# Antibody edits at a helical surface of an acyl carrier protein

## Target and starting design

The target is an acyl carrier protein from Bacteroidota, a member of a family of small proteins that carry acyl intermediates during biosynthesis.

Target sequence: MEDKFLSLFREQFMETDIAAINHNTEFRTIGEWSSLLALCVIAMVDENYGVKLSDVDMKSCTRVADIYSIVSSRS

The site centers on a largely nonpolar helix, with loops and acidic residues around it. The binder is an antibody Fv, whose heavy and light chains are each numbered sequentially, as is the target.

Starting design: VH: DVQLQESGPGLVKPSQSLSLTCTVTGYSITGRDLLNWIRQFPGNELEWMGYIIGKRVTSYNPSLKSRISITRDTSKNQFFLQLNPVTTEDTATYYCARSDLGPDNIDYWGQGTLVTVSA VL: DIKMTQSPSLMSASPGEKVTMTCSASSSNGYLYWYQQKPRSSPKPWIYLISNLVSGVPARFSGSGSGTSYSLTISSMEAEDAATYYCQQLGLEIMTFGAGTKLEIK

Here is the predicted structure of the unmutated complex.
Amino acid sequence: MEDKFLSLFREQFMETDIAAINHNTEFRTIGEWSSLLALCVIAMVDENYGVKLSDVDMKSCTRVADIYSIVSSRS
Amino acid sequence: DVQLQESGPGLVKPSQSLSLTCTVTGYSITGRDLLNWIRQFPGNELEWMGYIIGKRVTSYNPSLKSRISITRDTSKNQFFLQLNPVTTEDTATYYCARSDLGPDNIDYWGQGTLVTVSA
Amino acid sequence: DIKMTQSPSLMSASPGEKVTMTCSASSSNGYLYWYQQKPRSSPKPWIYLISNLVSGVPARFSGSGSGTSYSLTISSMEAEDAATYYCQQLGLEIMTFGAGTKLEIK
């Protein structure tokens, strides 16, 4: 389950070496990260997990694993 | 080569529904596309109406949220605006627009379609 | 909740003058865009991500800012720069346009 999430999260990036992205990565430190990329993640989560993440949810997260913790608790 | 084209009726009566289609050519819509409807009133004020990203993740201007729906159909490479009911204050030029979610984000705008709401 | 305030609403400049217009946001997210619109045309992307010129935009244009305060500058006004300029901020749940600054040539 976490491995599936990490794979889907990595797929949102077009220019980043995805091998550098893991569950402990602080996603805002990735150079490609933007509010638009955050929306991609929100859309991916809705489509794959049926969970609608809010702006507040995303602001509460620092690491990739933090996002998955919210997603898994609500799905 | 990416192009957006608005289509729909140019005249709608008050209390009826406004339905517009944006047809995208030059690429296939993906879950990474932020797809917007924007309108411009006769006084030139721009109003963002809402967006859709992915299958069904939407956000709407609070002033419209009881009246607006944005949907998409990836098999037709289209997305849609529905505004119901309309009043004469909804007379505007309606634009569809797409944001590329890459780091060099470049907006594409349609040419716009004038919709007049008149008895 | 984002409110965008553009200032001034109307300004004039002579050829060769430096022009600066501002856009203030009620909160910061760091993603600000500028559009140029001339009569009978759709808005054109002009500056993206605060300071990057869209291809074809003359080098006399620049964008700057951080936090809640942003500006568009024309180093030397030309007649073709007369237009209305809109700023826009992209948020996660809402996008907001400024009311525009109409720039006229003297």
């Amino acid at each position: 389950m976490e491995d599936k999430f990490l794979s889907l999260f990595r797929e949102q990036f077009m220019e980043t070496d995805i091998a550098a992205i893991n569950h402990n990565t602080e996603f805002r430190t990735i150079g490609e990260w933007s509010s638009l990329l955050a929306l991609c993640v929100i859309a991916m989560v809705d489509e794959n997990y049926g969970v609608k993440l809010s702006d507040v949810d995303m602001k509460s997260c620092t690491r990739v694993a933090d996002i998955y913790s919210i997603v898994s608790s609500r799905s | 080569d990416v192009q957006l084209q608005e289509s729909g009726p140019g005249l709608v009566k008050p209390s009826q529904s406004l339905s517009l289609t944006c047809t995208v050519t030059g690429y296939s819509i993906t879950g990474r596309d932020l797809l917007n409807w924007i309108r411009q009133f006769p006084g030139n004020e721009l109003e963002w109406m809402g967006y859709i990203i992915g299958k069904r993740v939407t956000s709407y201007n609070p002033s419209l949220k009881s009246r607006i729906s944005i949907t998409r159909d990836t098999s037709k490479n289209q997305f849609f605006l529905q505004l119901n009911p309309v009043t004469t204050e909804d007379t505007a030029t309606y634009y569809c627009a797409r944001s590329d979610l890459g780091p060099d984000n470049i907006d594409y705008w349609g040419q716009g379609t004038l919709v007049t709401v008149s008895a | 909740d984002i409110k965008m305030t553009q200032s001034p609403s109307l300004m004039s400049a002579s050829p060769g003058e430096k022009v600066t217009m501002t856009c203030s946001a009620s909160s910061s997210n760091g993603y600000l865009y500028w559009y140029q619109q001339k009569p009978r045309s759709s808005p054109k992307p002009w500056i993206y991500l605060i300071s990057n010129l869209v291809s074809g935009v003359p080098a006399r244009f620049s964008g700057s800012g951080s936090g809640t305060s942003y500006s568009l500058t024309i180093s030397s006004m030309e007649a073709e720069d007369a237009a209305t300029y809109y700023c826009q901020q992209l948020g996660l749940e809402i996008m907001t346009f400024g009311a525009g600054t109409k720039l006229e040539i003297k």

All structures and binding outcomes here are computational estimates, and none has been measured. Each variant is built on the best design so far and compared with it.

## Heavy-chain CDR3 and CDR1

Heavy-chain P103Y is disfavored by the calculation. The CDR3 proline makes no consistent contact with the target in the starting design, and with tyrosine in its place the complex cannot be modelled reliably. Contacts therefore offer no explanation, although the proline may hold the loop in a useful shape, or the larger ring may not fit.

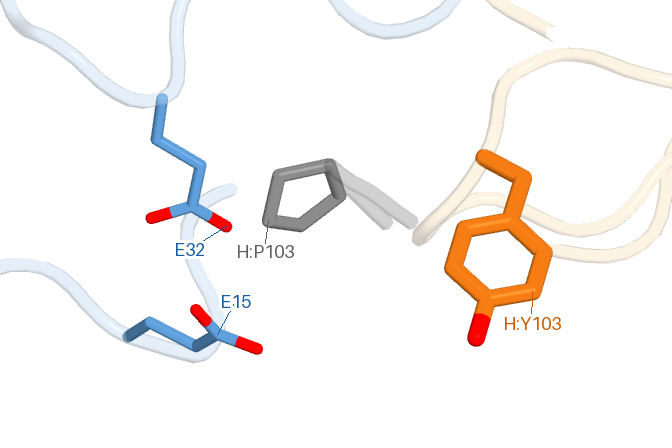
Heavy-chain P103Y, superimposed on the earlier design's pose near target E15 and E32, with the old side chain in gray, the new one in orange and target residues in blue. Dashes in these pictures mark polar contacts in a single prediction; the text counts only contacts that most of the models share.

Heavy-chain R32W is predicted to be severely damaging. The CDR1 arginine lies against target M14 and C40, whereas the tryptophan variant has no dependable binding pose. Arginine offers a slender, flexible chain with a polar tip, and a broad, rigid indole probably cannot follow the same path. The starting design is retained.

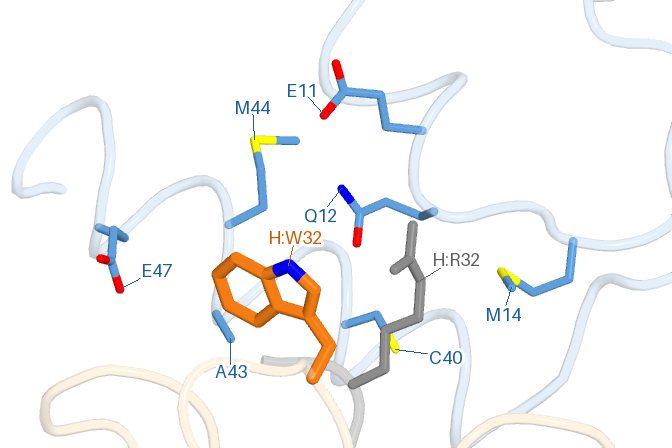
Heavy-chain R32W, shown with target residues including Q12, M14 and C40.

## The first turns of the central helix

Light-chain Y31E is expected to enhance affinity greatly. The CDR1 tyrosine rests on target S34 and S35, and glutamate preserves these contacts while adding a hydrogen bond to the S35 backbone. S35 lies at the start of the helix, where backbone NH groups lack their usual helical partners. A carboxylate is well suited to capping such a site, which may explain why an added negative charge is favored against an acidic target. The edit is carried forward.

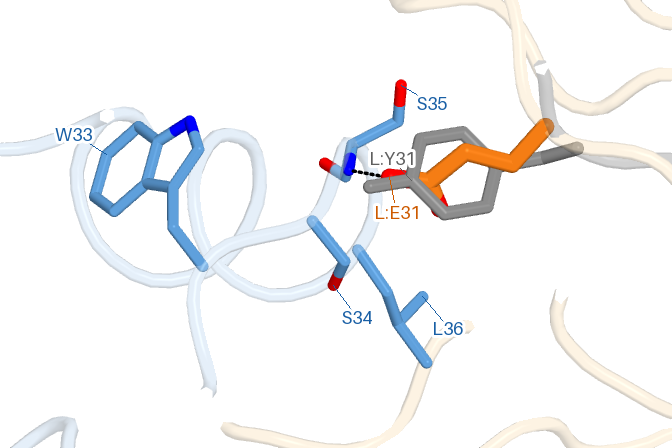
Light-chain Y31E beside target W33, S34, S35 and L36.

For heavy-chain L34W, the calculation indicates a large loss of affinity. This CDR1 leucine meets target L36 and L39, forming a close nonpolar contact with the helix. With tryptophan, no reliable arrangement of the complex emerges. Both side chains are hydrophobic, so the likelier problem is that the indole needs more room than is available.

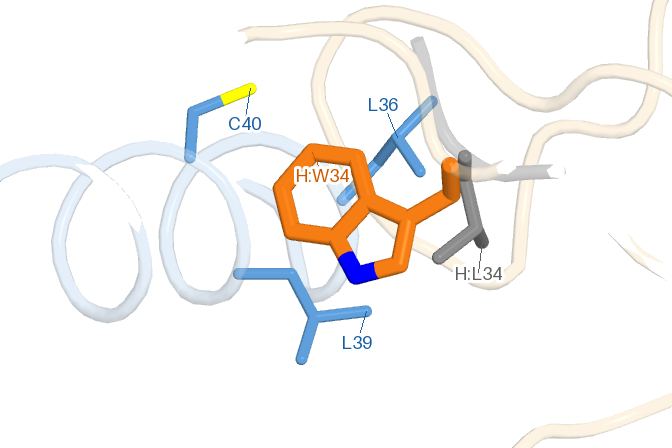
Heavy-chain L34W, superimposed on the earlier design's pose, with target L36, L39 and C40.

## Light-chain CDR3 and the surface around target L39

Light-chain L92F is expected to reduce affinity. The CDR3 leucine spans target S35, L39, D55 and M58. Phenylalanine keeps D55 and M58 but exchanges S35 and L39 for I42 and S54. Neighboring light-chain E93 also loses its contact with target D55, including a hydrogen bond to the backbone. The ring appears to settle in a different place and disturb the loop, and a new contact between heavy-chain V57 and target A43 does not compensate.

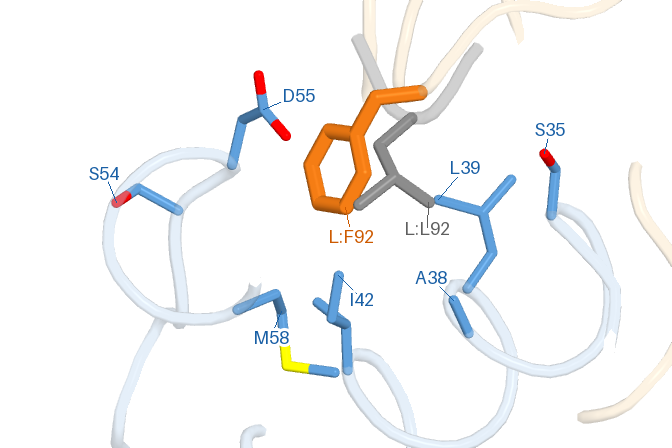
Light-chain L92F among target S35, L39, I42, S54, D55 and M58.

The calculation also disfavors light-chain G91A. Glycine has no persistent target contact, and the added methyl group only grazes target S35. So small a difference in contacts does not account for the outcome. Glycine may allow a backbone conformation in this CDR3 loop that alanine adopts less readily.

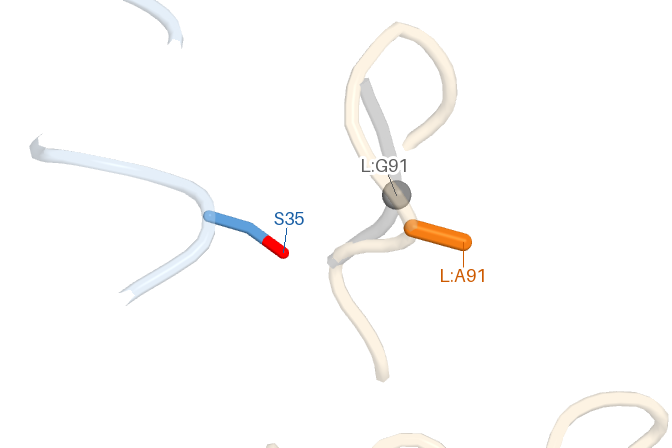
Light-chain G91A next to target S35.

Heavy-chain Y51E is predicted to be damaging. The CDR2 tyrosine lies against target L39, which glutamate hardly reaches, although light-chain L92 picks up target A38. The edit replaces an aromatic surface with a charge beside a leucine that cannot pair with it. The contrast with light-chain Y31E suggests that the same substitution depends on what it faces: polar backbone there, an exposed hydrocarbon here.

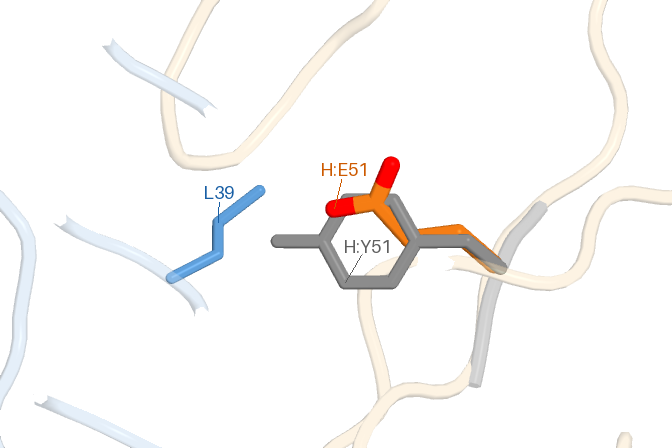
Heavy-chain Y51E next to target L39.

Light-chain L90M is favored by the calculation. Leucine and methionine both contact target S35 and L36 from CDR3, and the only addition is elsewhere, between heavy-chain V57 and target A43. The contacts give no clear reason for the gain, but the unbranched, more flexible methionine may fit the same surface more comfortably. The best design so far now carries light-chain Y31E + L90M.

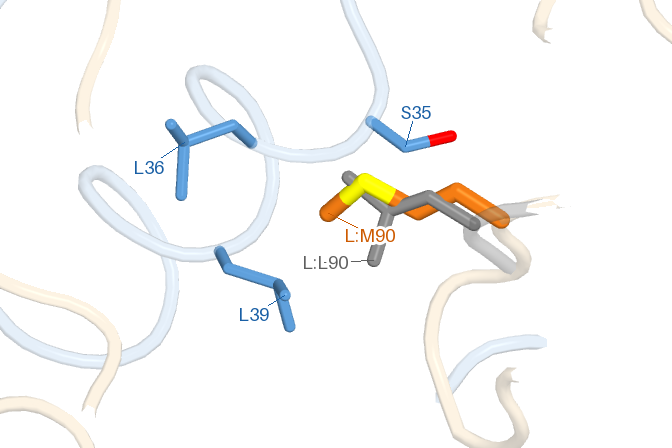
Light-chain L90M with target S35, L36 and L39.

A steep fall in affinity is predicted for light-chain L92H. Leucine at this stage covers target S35, A38, L39, D55 and M58. Histidine makes a hydrogen bond to D55 but contacts none of the others, and light-chain E93 now has its negative charge close to that of D55. The new hydrogen bond seems a poor exchange for the lost nonpolar coverage and the probable repulsion.

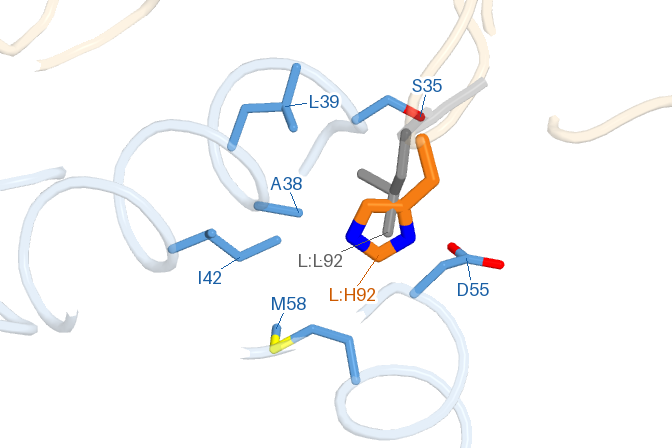
Light-chain L92H, drawn with target S35, A38, L39, D55 and M58.

Light-chain M90A is expected to lower affinity. Where methionine reaches target S35 and L36, alanine makes only a glancing contact with S35. Shortening the side chain probably leaves a gap beside L36, so methionine is kept.

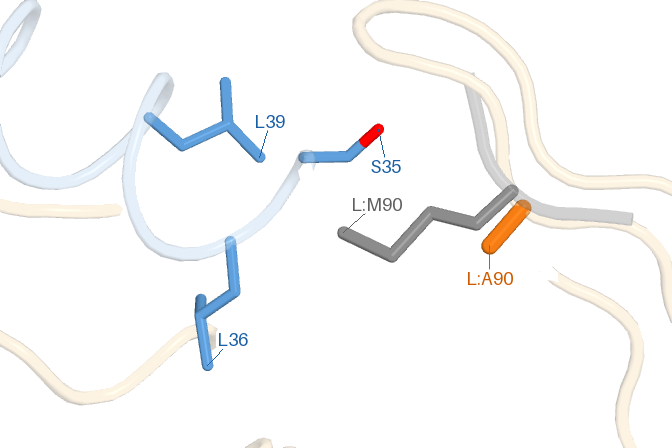
Light-chain M90A with target S35, L36 and L39.

## The surface around target L36 and C40

Heavy-chain L101P is predicted to be advantageous. In the best design so far, this CDR3 leucine contacts target L36 and L37. Proline keeps L36 and meets C40 in place of L37, while heavy-chain V57 loses target A43. The contacts are rearranged with no obvious net gain. Proline may help by restraining the loop while still presenting a compact nonpolar surface to the helix. The edit is carried forward alongside light-chain Y31E + L90M.

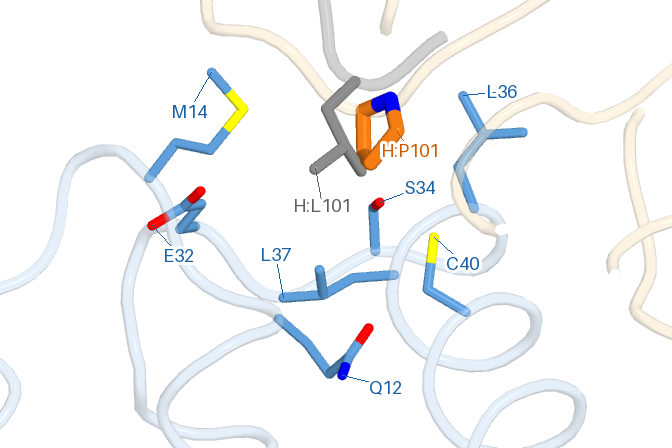
Heavy-chain L101P, shown with target residues including L36, L37 and C40.

Heavy-chain R32N is disfavored by the calculation. In the current model, arginine donates a hydrogen bond to the backbone of target Q12 in addition to lying against M14 and C40. Asparagine retains only C40, apparently because it is too short to reach the rest. Taken with the tryptophan variant, this suggests that the position needs length, flexibility and a hydrogen-bonding tip together.

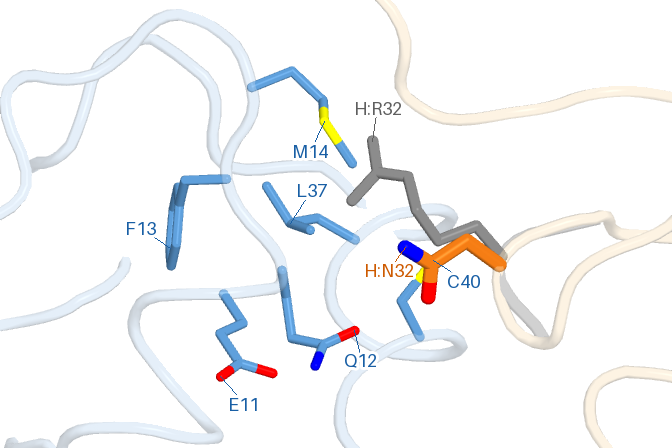
Heavy-chain R32N with target Q12, M14, C40 and nearby residues.

Reduced affinity is expected for light-chain M90S. Methionine's contacts with target S35 and L36 disappear, serine makes no lasting contact of its own, and light-chain L92 loses target A38. As with alanine, a short side chain seems unable to fill the space that leucine or methionine occupies.

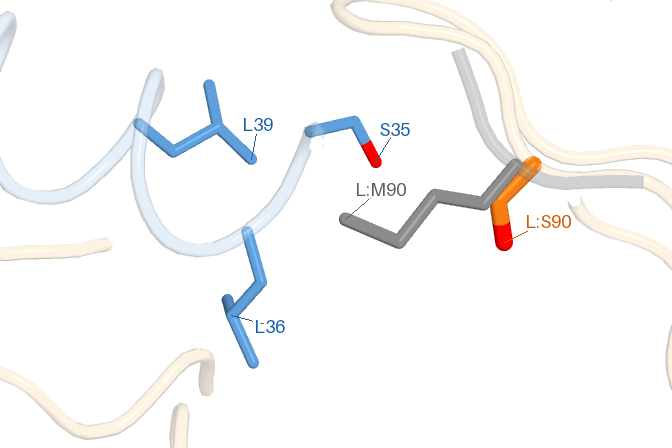
Light-chain M90S with target S35, L36 and L39.

Heavy-chain I53L is predicted to be highly damaging. The CDR2 isoleucine sits against target L39, C40 and A43, and the leucine variant cannot be placed on the target with confidence. The two residues have the same mass and similar hydrophobicity, but isoleucine branches closer to the backbone. That shape may matter for the fit against the helix or for the loop itself, though the uncertain pose leaves the cause open.

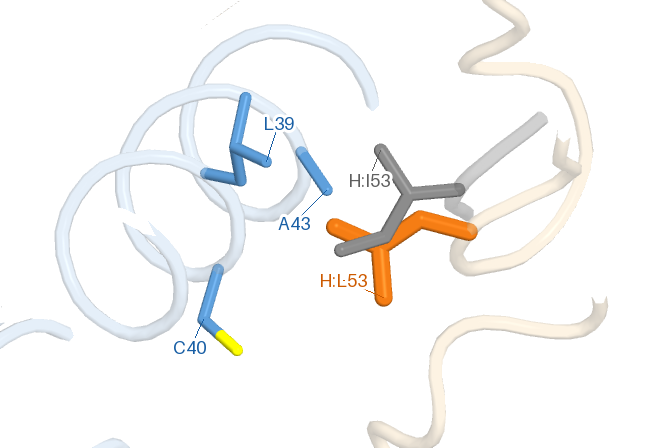
Heavy-chain I53L beside target L39, C40 and A43.

## Light-chain CDR3 and CDR1

The calculation strongly disfavors light-chain L92N. Of the surface that leucine covers, asparagine keeps only target D55, giving up S35, A38, L39 and M58. The heavy-chain contacts shift as well: D104 gains a hydrogen bond to target S34 and a contact with L36, V57 regains A43, and P101 loses C40. These changes do not rescue the variant. Asparagine resembles leucine in outline, so its polarity is the likelier obstacle.

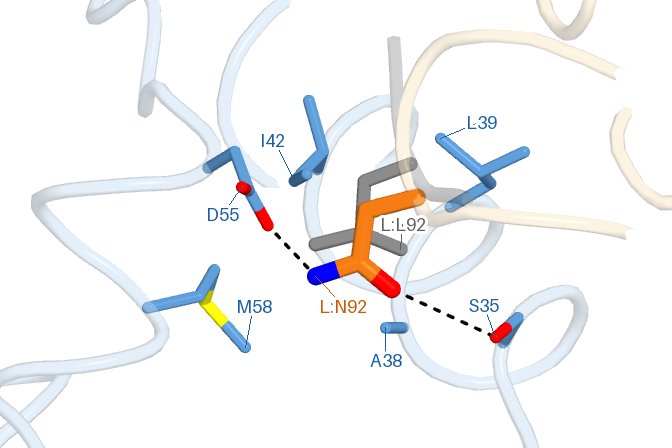
Light-chain L92N, drawn with target S35, A38, L39, D55 and M58.

Light-chain Y33F is predicted to be tolerated, with essentially no change in affinity. Neither tyrosine nor phenylalanine at this CDR1 position contacts the target consistently, so the hydroxyl appears to contribute little. The best design so far keeps its tyrosine.

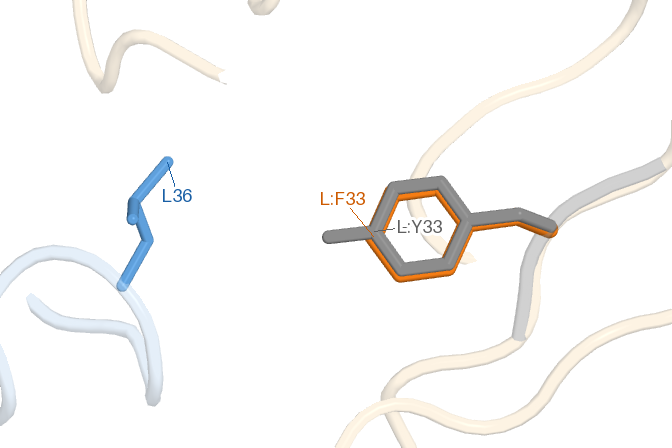
Light-chain Y33F with target L36.

Light-chain L92K is expected to reduce affinity sharply. Leucine's broad contact with target S35, A38, L39, D55 and M58 shrinks to a marginal one with D55, and no salt bridge forms despite the opposite charges. Light-chain E93 loses both its contact and its backbone hydrogen bond with D55. New contacts from light-chain M90 to target L39 and from heavy-chain V57 to target A43 do not offset this. With the phenylalanine, histidine and asparagine variants, the result points to a need for a nonpolar side chain of about leucine's size.

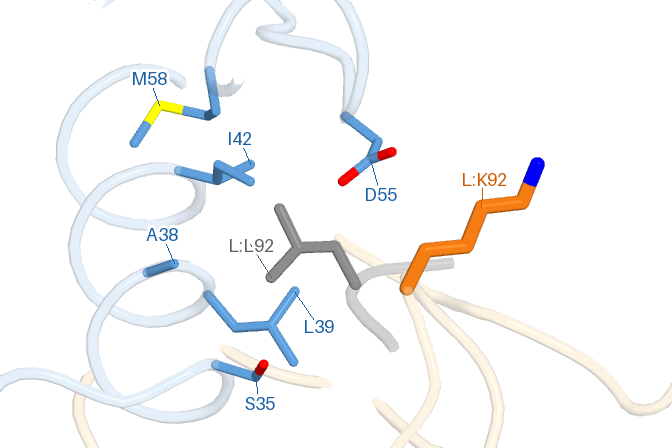
Light-chain L92K, drawn with target S35, A38, L39, D55 and M58.

## The complete interface

The best design overall combines light-chain Y31E + L90M with heavy-chain L101P. Its interface is modelled with confidence, and it is predicted to bind far more strongly than the starting design.

Final design: VH: DVQLQESGPGLVKPSQSLSLTCTVTGYSITGRDLLNWIRQFPGNELEWMGYIIGKRVTSYNPSLKSRISITRDTSKNQFFLQLNPVTTEDTATYYCARSDPGPDNIDYWGQGTLVTVSA VL: DIKMTQSPSLMSASPGEKVTMTCSASSSNGELYWYQQKPRSSPKPWIYLISNLVSGVPARFSGSGSGTSYSLTISSMEAEDAATYYCQQMGLEIMTFGAGTKLEIK

In this model, light-chain E31 forms hydrogen bonds to both the backbone and the side chain of target S35. Heavy-chain S99 contacts target L36, and heavy-chain P103 rests against target E15.

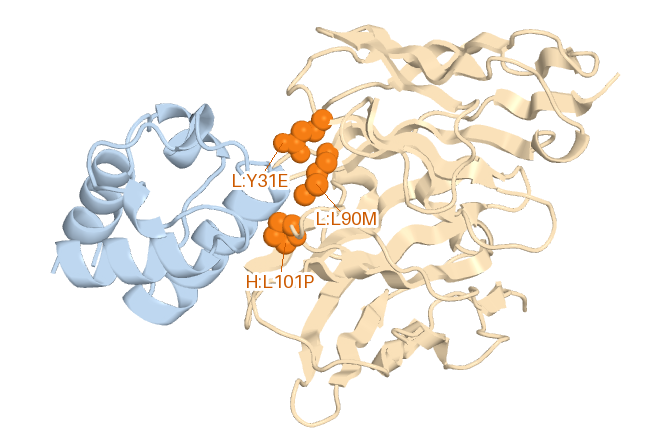
The whole final complex, with the target in pale blue, the binder in pale orange and the side chains that differ from the start as orange spheres.

## What this target asks of a binder

The predictions favor closely fitted nonpolar side chains along target L36, L39, C40 and A43. Heavy-chain L34, Y51, I53 and P101 supply much of this surface. Light-chain position 90 favors a long nonpolar residue, methionine over leucine, and light-chain L92 links the helix to target D55 and M58.

Polar groups are favored where they reach a specific partner. The largest predicted gain comes from light-chain glutamate 31 at target S35, and heavy-chain arginine 32 reaches the target Q12 backbone. The model also retains a salt bridge from heavy-chain R56 to target D46 and a hydrogen bond from light-chain E93 to the target D55 backbone, although neither binder residue is edited.

The predictions argue against tryptophan at heavy-chain 32 or 34, short side chains at heavy-chain 32 or light-chain 90, and a negative charge at heavy-chain 51. At light-chain 92, they disfavor a larger ring and, more strongly, polar or basic residues, despite the nearby target D55. They also favor keeping heavy-chain I53 and P103 and light-chain G91, where side-chain shape or loop geometry appears to matter.